# Designing a minibinder for a DUF4276 family protein

The target is a DUF4276 family protein from unclassified Caldilineaceae.

Target sequence: MDELRYTLVAEGSSDAALLPILNWLLIQNGVRCPIQGERADVGALPLSIQPKLTDKIRASLDFYPCDLLFVHRDSDRYTREKRTQEICKAINDLSEELSPVFACVIPVRMQEAWLLIDEAAIKSAAGNRRYAGQLNLPPLNRLERIPDAKEVLNGLLRQASDLNRRRQRRFPVAKRARLVAEFIEDFTPLRQLSAFVALEEEVRSAIQANNWDL

Starting binder sequence: DERWEEIANRLARRVLAVIIIARTDPELAEALKAVVREELEAERRRARREGASTRHQEHFERLLRVLEQI

Co-folded model of the target and the binder:
């Protein structure tokens, strides 16, 4: 195949950080052709018209043609099984003509936990790769238990920036957080996280079923 | 680029809104379709003028095609 195109049905703009992770997963599981990922951020509507998940998926497939669809839903208080069932139902409610190959991206609580694995990457995203201090990243075996991984990540970025109090107010922490994944070269530590293992299993199955590793 | 991706997603959400509204209020949907078409055409022209990648320009064209099928 000339390229593998994928579409990520996103929950928001912070989902941009998932693209480097998904690219790494596809490569690690045997995809050798160029990979073209697109993020479909078709969530909240300004007129209080709330799309159903199936509407988001249908629109994403129409707007962003792809070979593989990733559907992101944080698990929050629910099990991975319940979130997977919601995604499967939404896909089954599509027309019979639409039968996408898909994989579920269901981080425990929030995806920012997946960025807390590489101190050097956080320093680089903060604009201060040579920051002399030590960032105290949470242990890998606690990442899925962090109540607010976003606040932890933002705090580490602010620390690594080494900016005084006045400049901290203007530090674009949300934009910097989205860059962290681009500075990570190796996402292997995430294989200790249950949600990542489950995602890799779905990715591997999709690649093998479609011979994308040839 | 992130600029063009953000603009495309914002307009994609407006196209989706027209799709949803058309189910229950076709007259309102037609009025909104005209507004969204003008926005899409303006951003397509701006993207071409400002040298957006072929991929981003094709994305705006795809959104227009989907809109016209509503």
């Amino acid at each position: 195949m000339d390229e593998l195109r994928y579409t990520l049905v996103a929950e928001g703009s912070s989902d941009a950080a998932l693209l480097p992770i998904l690219n790494w997963l596809l490569i690690q599981n045997g995809v050798r052709c160029p990979i073209q990922g697109e993020r479909a951020d078709v969530g909240a509507l300004p007129l209080s018209i709330q799309p159903k998940l199936t509407d988001k998926i249908r629109a994403s497939l129409d707007f962003y043609p792809c070979d593989l669809l990733f559907v992101h839903r944080d698990s929050d208080r629910y099990t991975r099984e319940k979130r997977t069932q919601e995604i499967c139902k939404a896909i089954n409610d599509l027309s019979e003509e639409l039968s996408p190959v898909f994989a579920c991206v269901i981080p425990v609580r929030m995806q920012e936990a997946w960025l807390l694995i590489d101190e050097a990457a956080i320093k680089s995203a903060a604009g201060n790769r040579r920051y002399a201090g030590q960032l105290n990243l949470p242990p890998l075996n606690r990442l899925e238990r962090i109540p607010d991984a976003k606040e932890v990540l933002n705090g580490l970025l602010r620390q690594a920036s080494d900016l005084n109090r006045r400049r901290q107010r203007r530090f674009p922490v949300a934009k910097r957080a989205r860059l962290v994944a681009e500075f990570i070269e190796d996402f292997t530590p995430l294989r200790q996280l249950s949600a990542f293992v489950a995602l890799e299993e779905e990715v591997r199955s999709a690649i093998q079923a479609n011979n994308w590793d040839l | 680029d992130e600029r063009w991706e953000e603009i495309a997603n914002r307009l994609a959400r407006r196209v989706l809104a027209v799709i949803i509204i058309a189910r229950t209020d076709p007259e309102l949907a037609e009025a909104l379709k005209a507004v969204v078409r003008e926005e899409l055409e303006a951003e397509r022209r701006r993207a071409r003028r400002e040298g957006a990648s072929t991929r981003h320009q094709e994305h705006f064209e795809r959104l227009l095609r989907v809109l016209e099928q509503i």

Every structure and every effect described here comes from computer prediction, not measurement.

## Around the target's D41 and F63

What do N9S and R13W do together in the binder's helix 1? N9 hydrogen-bonds to the target's Y64 and the backbone of R39 and D41, while R13 forms a salt bridge with D41, bonds to its backbone and rests against V42. The mutant is predicted to bind far worse, and it has no reliable placement on the target. Serine may be too short to reach those partners, and tryptophan cannot pair charges with D41.

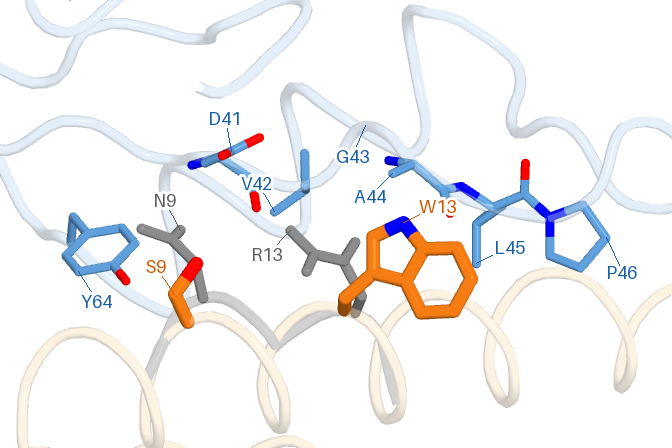
N9S and R13W near the target's D41, V42 and Y64, with old side chains gray, new ones orange and target residues blue. These views use one predicted model apiece and draw its polar contacts as dashes; the text follows the consensus of the predictions, so the two can differ.

How does R13Y fare alongside L63W? The first change again replaces the partner of the target's D41, and the second enlarges a helix 3 leucine lying against the target's F63. This is a much poorer predicted binder, again without a dependable pose. The lost charge, crowding by tryptophan or both could be responsible.

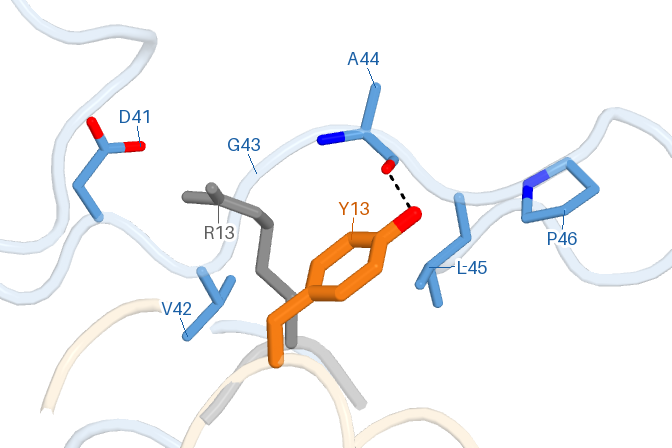
R13Y near the target's D41, V42 and A44.

What about A12R with R55E? The binder's A12 sits against the target's F63, and R55, in helix 3, contacts the target's Q36 and pairs with E38. The mutant is predicted to bind much worse, and its position is uncertain. Arginine probably fits badly in an alanine's space, while glutamate would face a like charge.

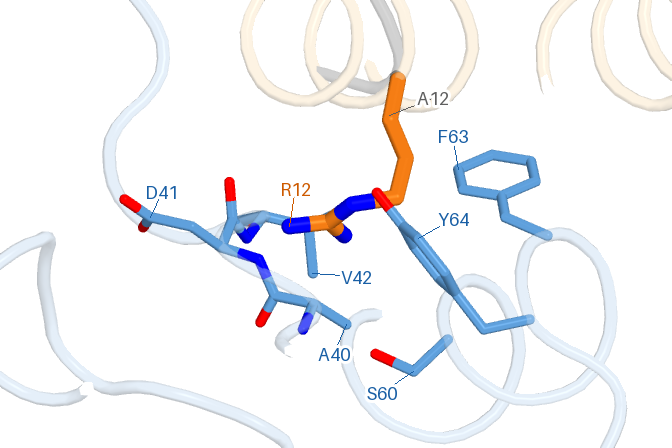
A12R overlaid on the earlier pose, near the target's V42, F63 and Y64.

## The margins of the interface

What follows from A8G and E43T? The binder's A8, in helix 1, only grazes the target's Y64, and E43, in helix 2, makes no lasting contact. The mutant is a far better predicted binder and becomes the best design so far, carrying both changes forward. Neither new residue adds a contact, though the binder's A12 now meets Y64 and N9 loses its bond to the target's R39. These small differences do not explain so large a gain.

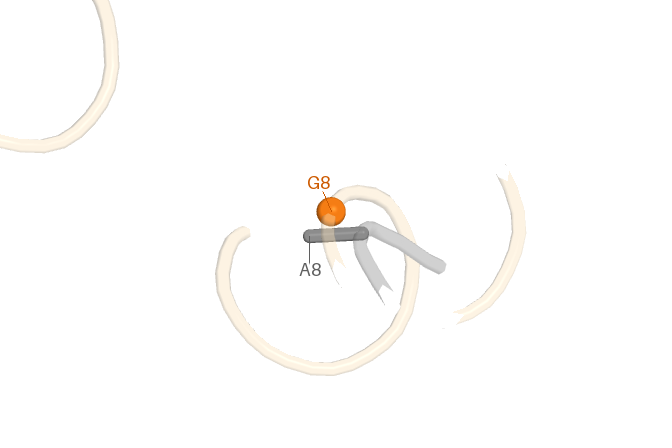
A8G, with no target residue close enough to draw.

What happens when R23N and R55T replace two arginines? The binder's R23, in helix 1, pairs with the target's D55 near the like-charged R58. The binder's R55 now pairs with the target's E3 and lies by Q36 and R5. The mutant is predicted to bind far worse than the best design so far, with no trustworthy pose. Short, neutral side chains cannot keep either salt bridge, which may leave the binder poorly anchored.

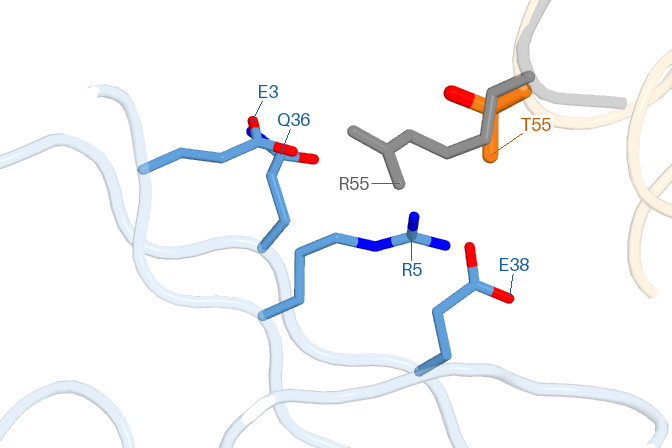
R55T overlaid on the earlier pose, near the target's E3, R5, Q36 and E38.

## Helix 1 and the charge pairs

How does the binder take R13Y together with I20F? R13 holds the target's D41 and touches V42 and A44, while I20, farther along helix 1, rests on the target's I49 and P51. The result is a much poorer predicted binder in a different pose. Y13 moves to the target's A59 and D62, and F20 lies among V42, F63 and Y64. The ring finds a hydrophobic patch, but apparently that cannot make up for the original arrangement.

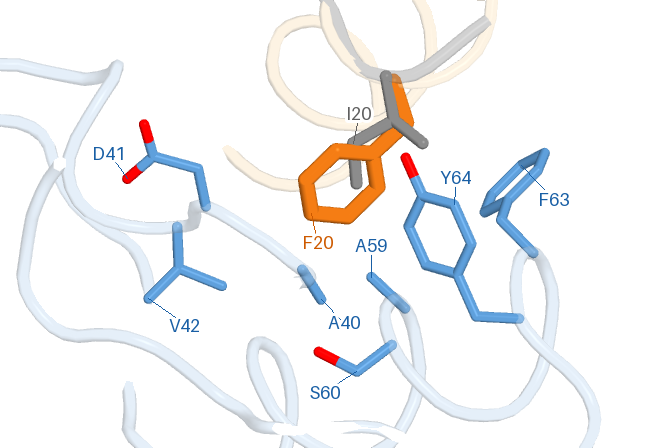
I20F near the target's V42, F63 and Y64, with the old binder overlaid on the mutant's pose.

What comes of R13E and L16I? One reverses the charge facing the target's D41, and the other reshapes a leucine nestled among the target's V42, L45, P51 and A59. The mutant is predicted to bind much worse. The binder shifts, E13 sits by the negative D41, I16 touches the target's A40, V42 and F63, and N9 loses its bonds to D41 and Y64. Repulsion is a likely contributor, though isoleucine's branching may also matter.

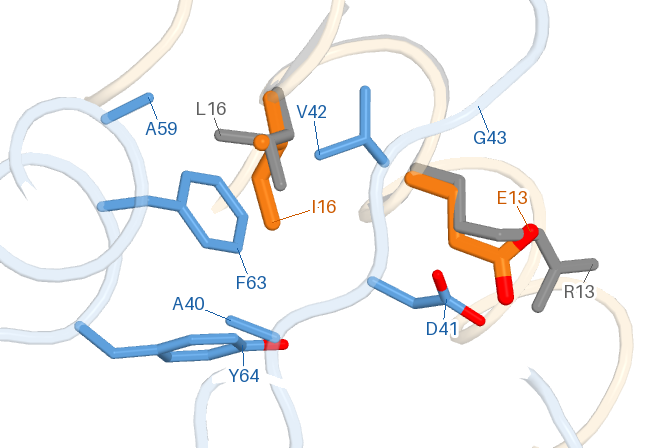
L16I and R13E near the target's D41, V42 and F63, with the old binder overlaid on the mutant's pose.

Where do R23E and L63M lead? The binder's R23 pairs with the target's D55, and L63 leans on the target's F63. This mutant is a poorer predicted binder. M63 keeps the contact with F63, but E23 puts a negative charge beside D55. That makes the charge reversal the likelier cause, although it is not tested alone.

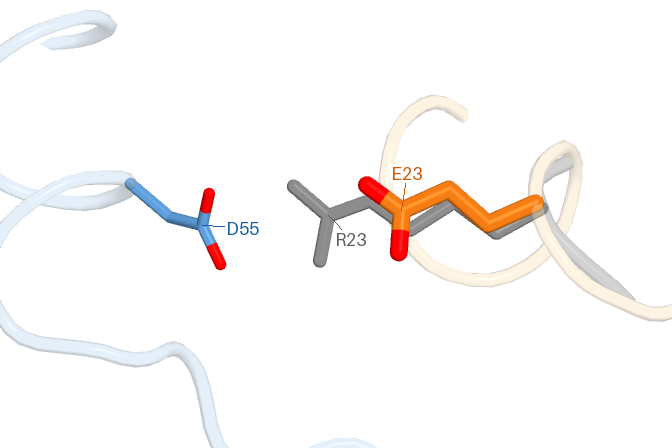
R23E beside the target's D55.

What is the effect of R13I with R55E? These arginines form salt bridges with the target's D41 and E3, respectively. The mutant is predicted to bind far worse and adopts another pose. I13 lands on the target's P51, D55 and A59, while E55 has no stable partner. Losing both charge pairs plausibly removes what holds the helices in register.

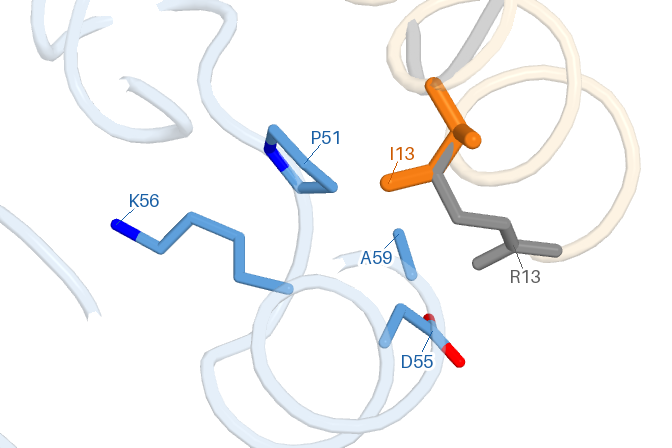
R13I near the target's P51, D55 and A59, with the old binder overlaid on the mutant's pose.

## The outer surface and helix 3

What do R14A and A31R bring? Neither the binder's R14, in helix 1, nor A31, in helix 2, touches the target consistently. The mutant is a better predicted binder, so both changes join the best design so far. The new residues also stay clear of the target, leaving the gain unexplained by contacts.

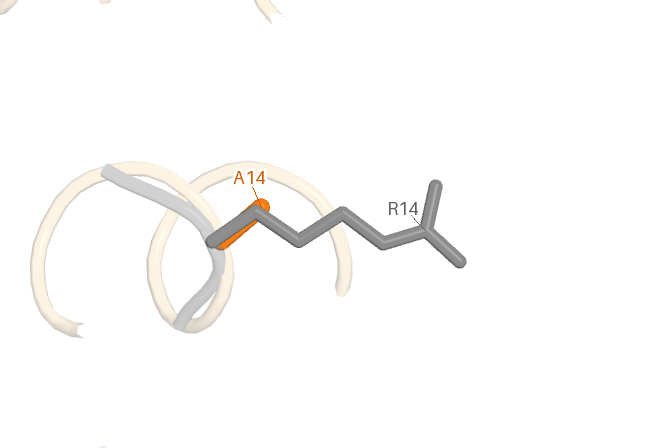
R14A, with no target residue close enough to draw.

How does L63M fare when paired with E30A? The binder's L63 touches the target's F63, whereas E30, in helix 2, has no regular partner. The mutant is predicted to bind worse than the new best design. M63 still meets F63, and the binder's H59 and R62 add contacts there, but A12 loses the target's Y64. The contacts offer no clear explanation.

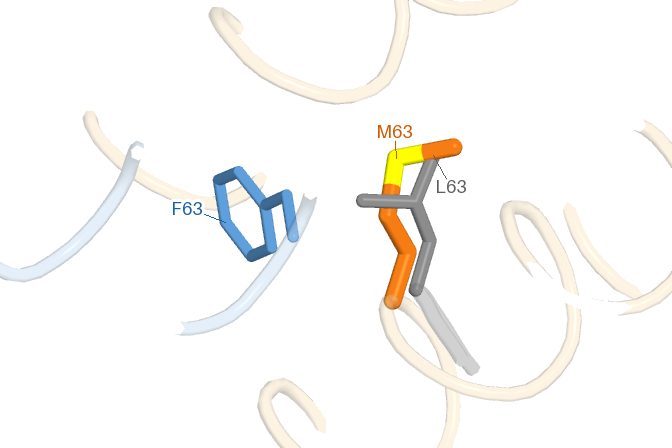
L63M beside the target's F63.

What about A17E with R55P? The binder's A17, in helix 1, just brushes the target's L45 and I49, and R55 now pairs with the target's E38. This is a far poorer predicted binder. The pose slides, E17 only skims the target's A44 and L45, P55 has no firm contact, and N9 and A12 let go of the target's Y64. A charge beside hydrophobic residues and a lost salt bridge could each contribute.

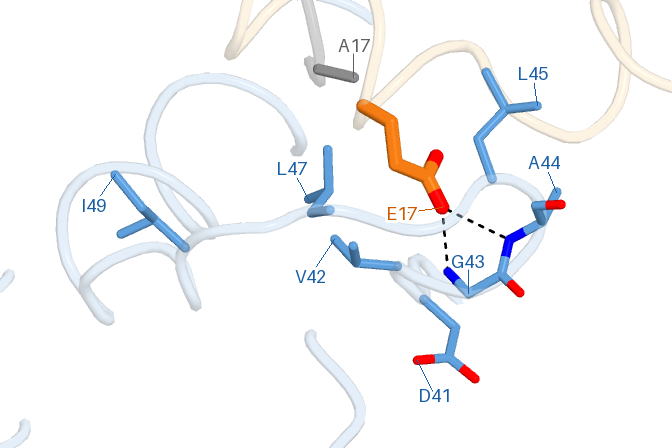
A17E near the target's A44, L45 and I49.

What happens with I20V and E41V? The binder's I20 lies against the target's I49 and P51, while E41, in helix 2, makes no persistent contact. The mutant is predicted to bind worse. V20 keeps both partners, but neighboring contacts rearrange, and the binder's L16 leaves the target's A59. Valine may fill the space less well, though E41V could share the responsibility.

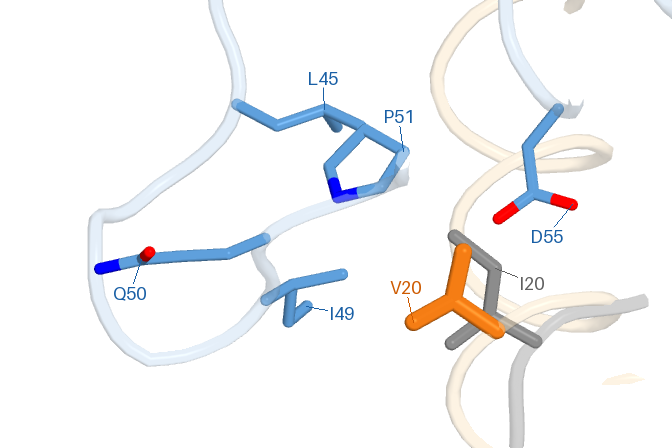
I20V near the target's I49 and P51.

How does helix 3 respond to R55I and L63A? R55 pairs with the target's E38, and L63 rests on the target's F63. The result is a poorer predicted binder. A63 still touches F63, but I55 finds no partner, and the binder shifts, losing the hydrogen bonds from N9 to the target's Y64 and from R13 to the D41 backbone. Weaker anchoring of helix 3 may disturb helix 1 as well.

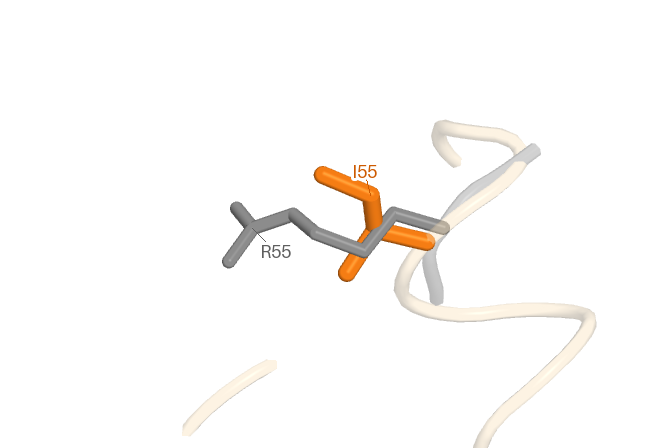
R55I with the old binder overlaid on the mutant's pose, and no target residue close enough to draw.

What do H59P and L63M do in helix 3? H59 touches the target's Y64 and hydrogen-bonds to the backbone of F63, whose side chain meets the binder's L63. The mutant is predicted to bind better, and both changes are kept. P59 gives up the hydrogen bond but stays against Y64, and M63 stays against F63. The binder's E58 gains a salt bridge with the target's R5, and N9 regains its bond to R39, although A12 loses Y64. Proline may reshape the helix helpfully, but its effect is not isolated, and L63M also appears in poorer predicted binders.

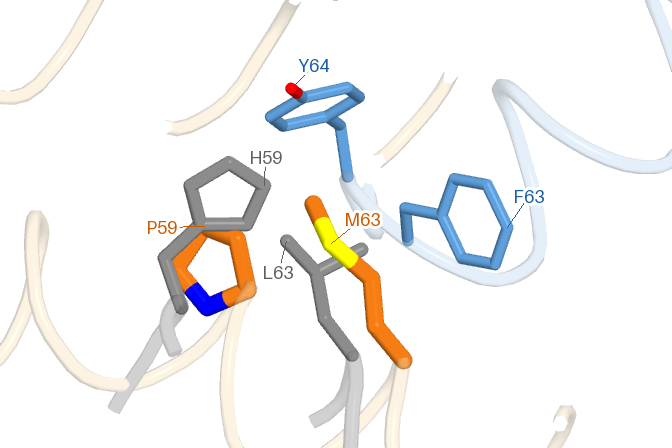
H59P and L63M beside the target's F63 and Y64.

## The whole interface

The best design overall carries A8G, R14A, A31R, E43T, H59P and L63M. It is a far better predicted binder than the starting design, and its interface is modelled with confidence.

Final binder sequence: DERWEEIGNRLARAVLAVIIIARTDPELAERLKAVVREELEATRRRARREGASTRHQEPFERMLRVLEQI

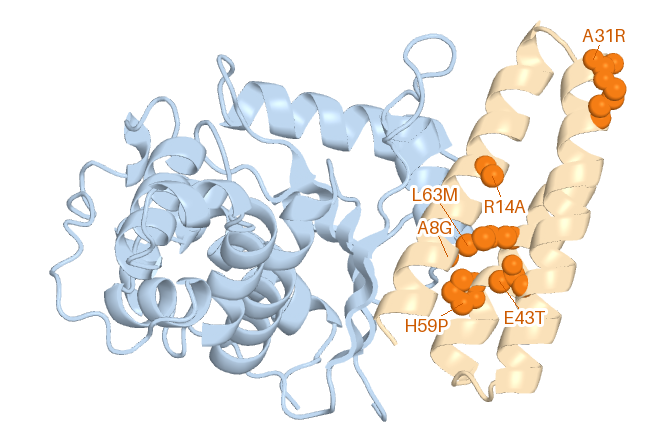
The final complex, with the target pale blue, the binder pale orange and side chains that differ from the start as orange spheres.

The predictions favor a hydrophobic center held in place by polar contacts. The binder's A12, V15, M63 and V66 gather around the target's F63, with P59 against Y64. Position 12 seems to need a small side chain, while position 63 can take leucine or methionine. The binder's L16, I20 and I21 supply aliphatic side chains for the target's V42, L45, I49, P51 and A59.

Around that center, the predictions favor N9 for hydrogen bonds and R13 against the target's D41, since every mutant replacing R13 is a far poorer predicted binder. They also favor the binder's R23 facing D55 and R55 facing E38, and the best design adds E58 opposite the target's R5. Because changes always come in pairs, these preferences are inferences. The things to avoid appear to be losing or reversing those arginine charges, adding bulk at positions 12, 20 or 63, and placing a charge beside the target's L45 and I49.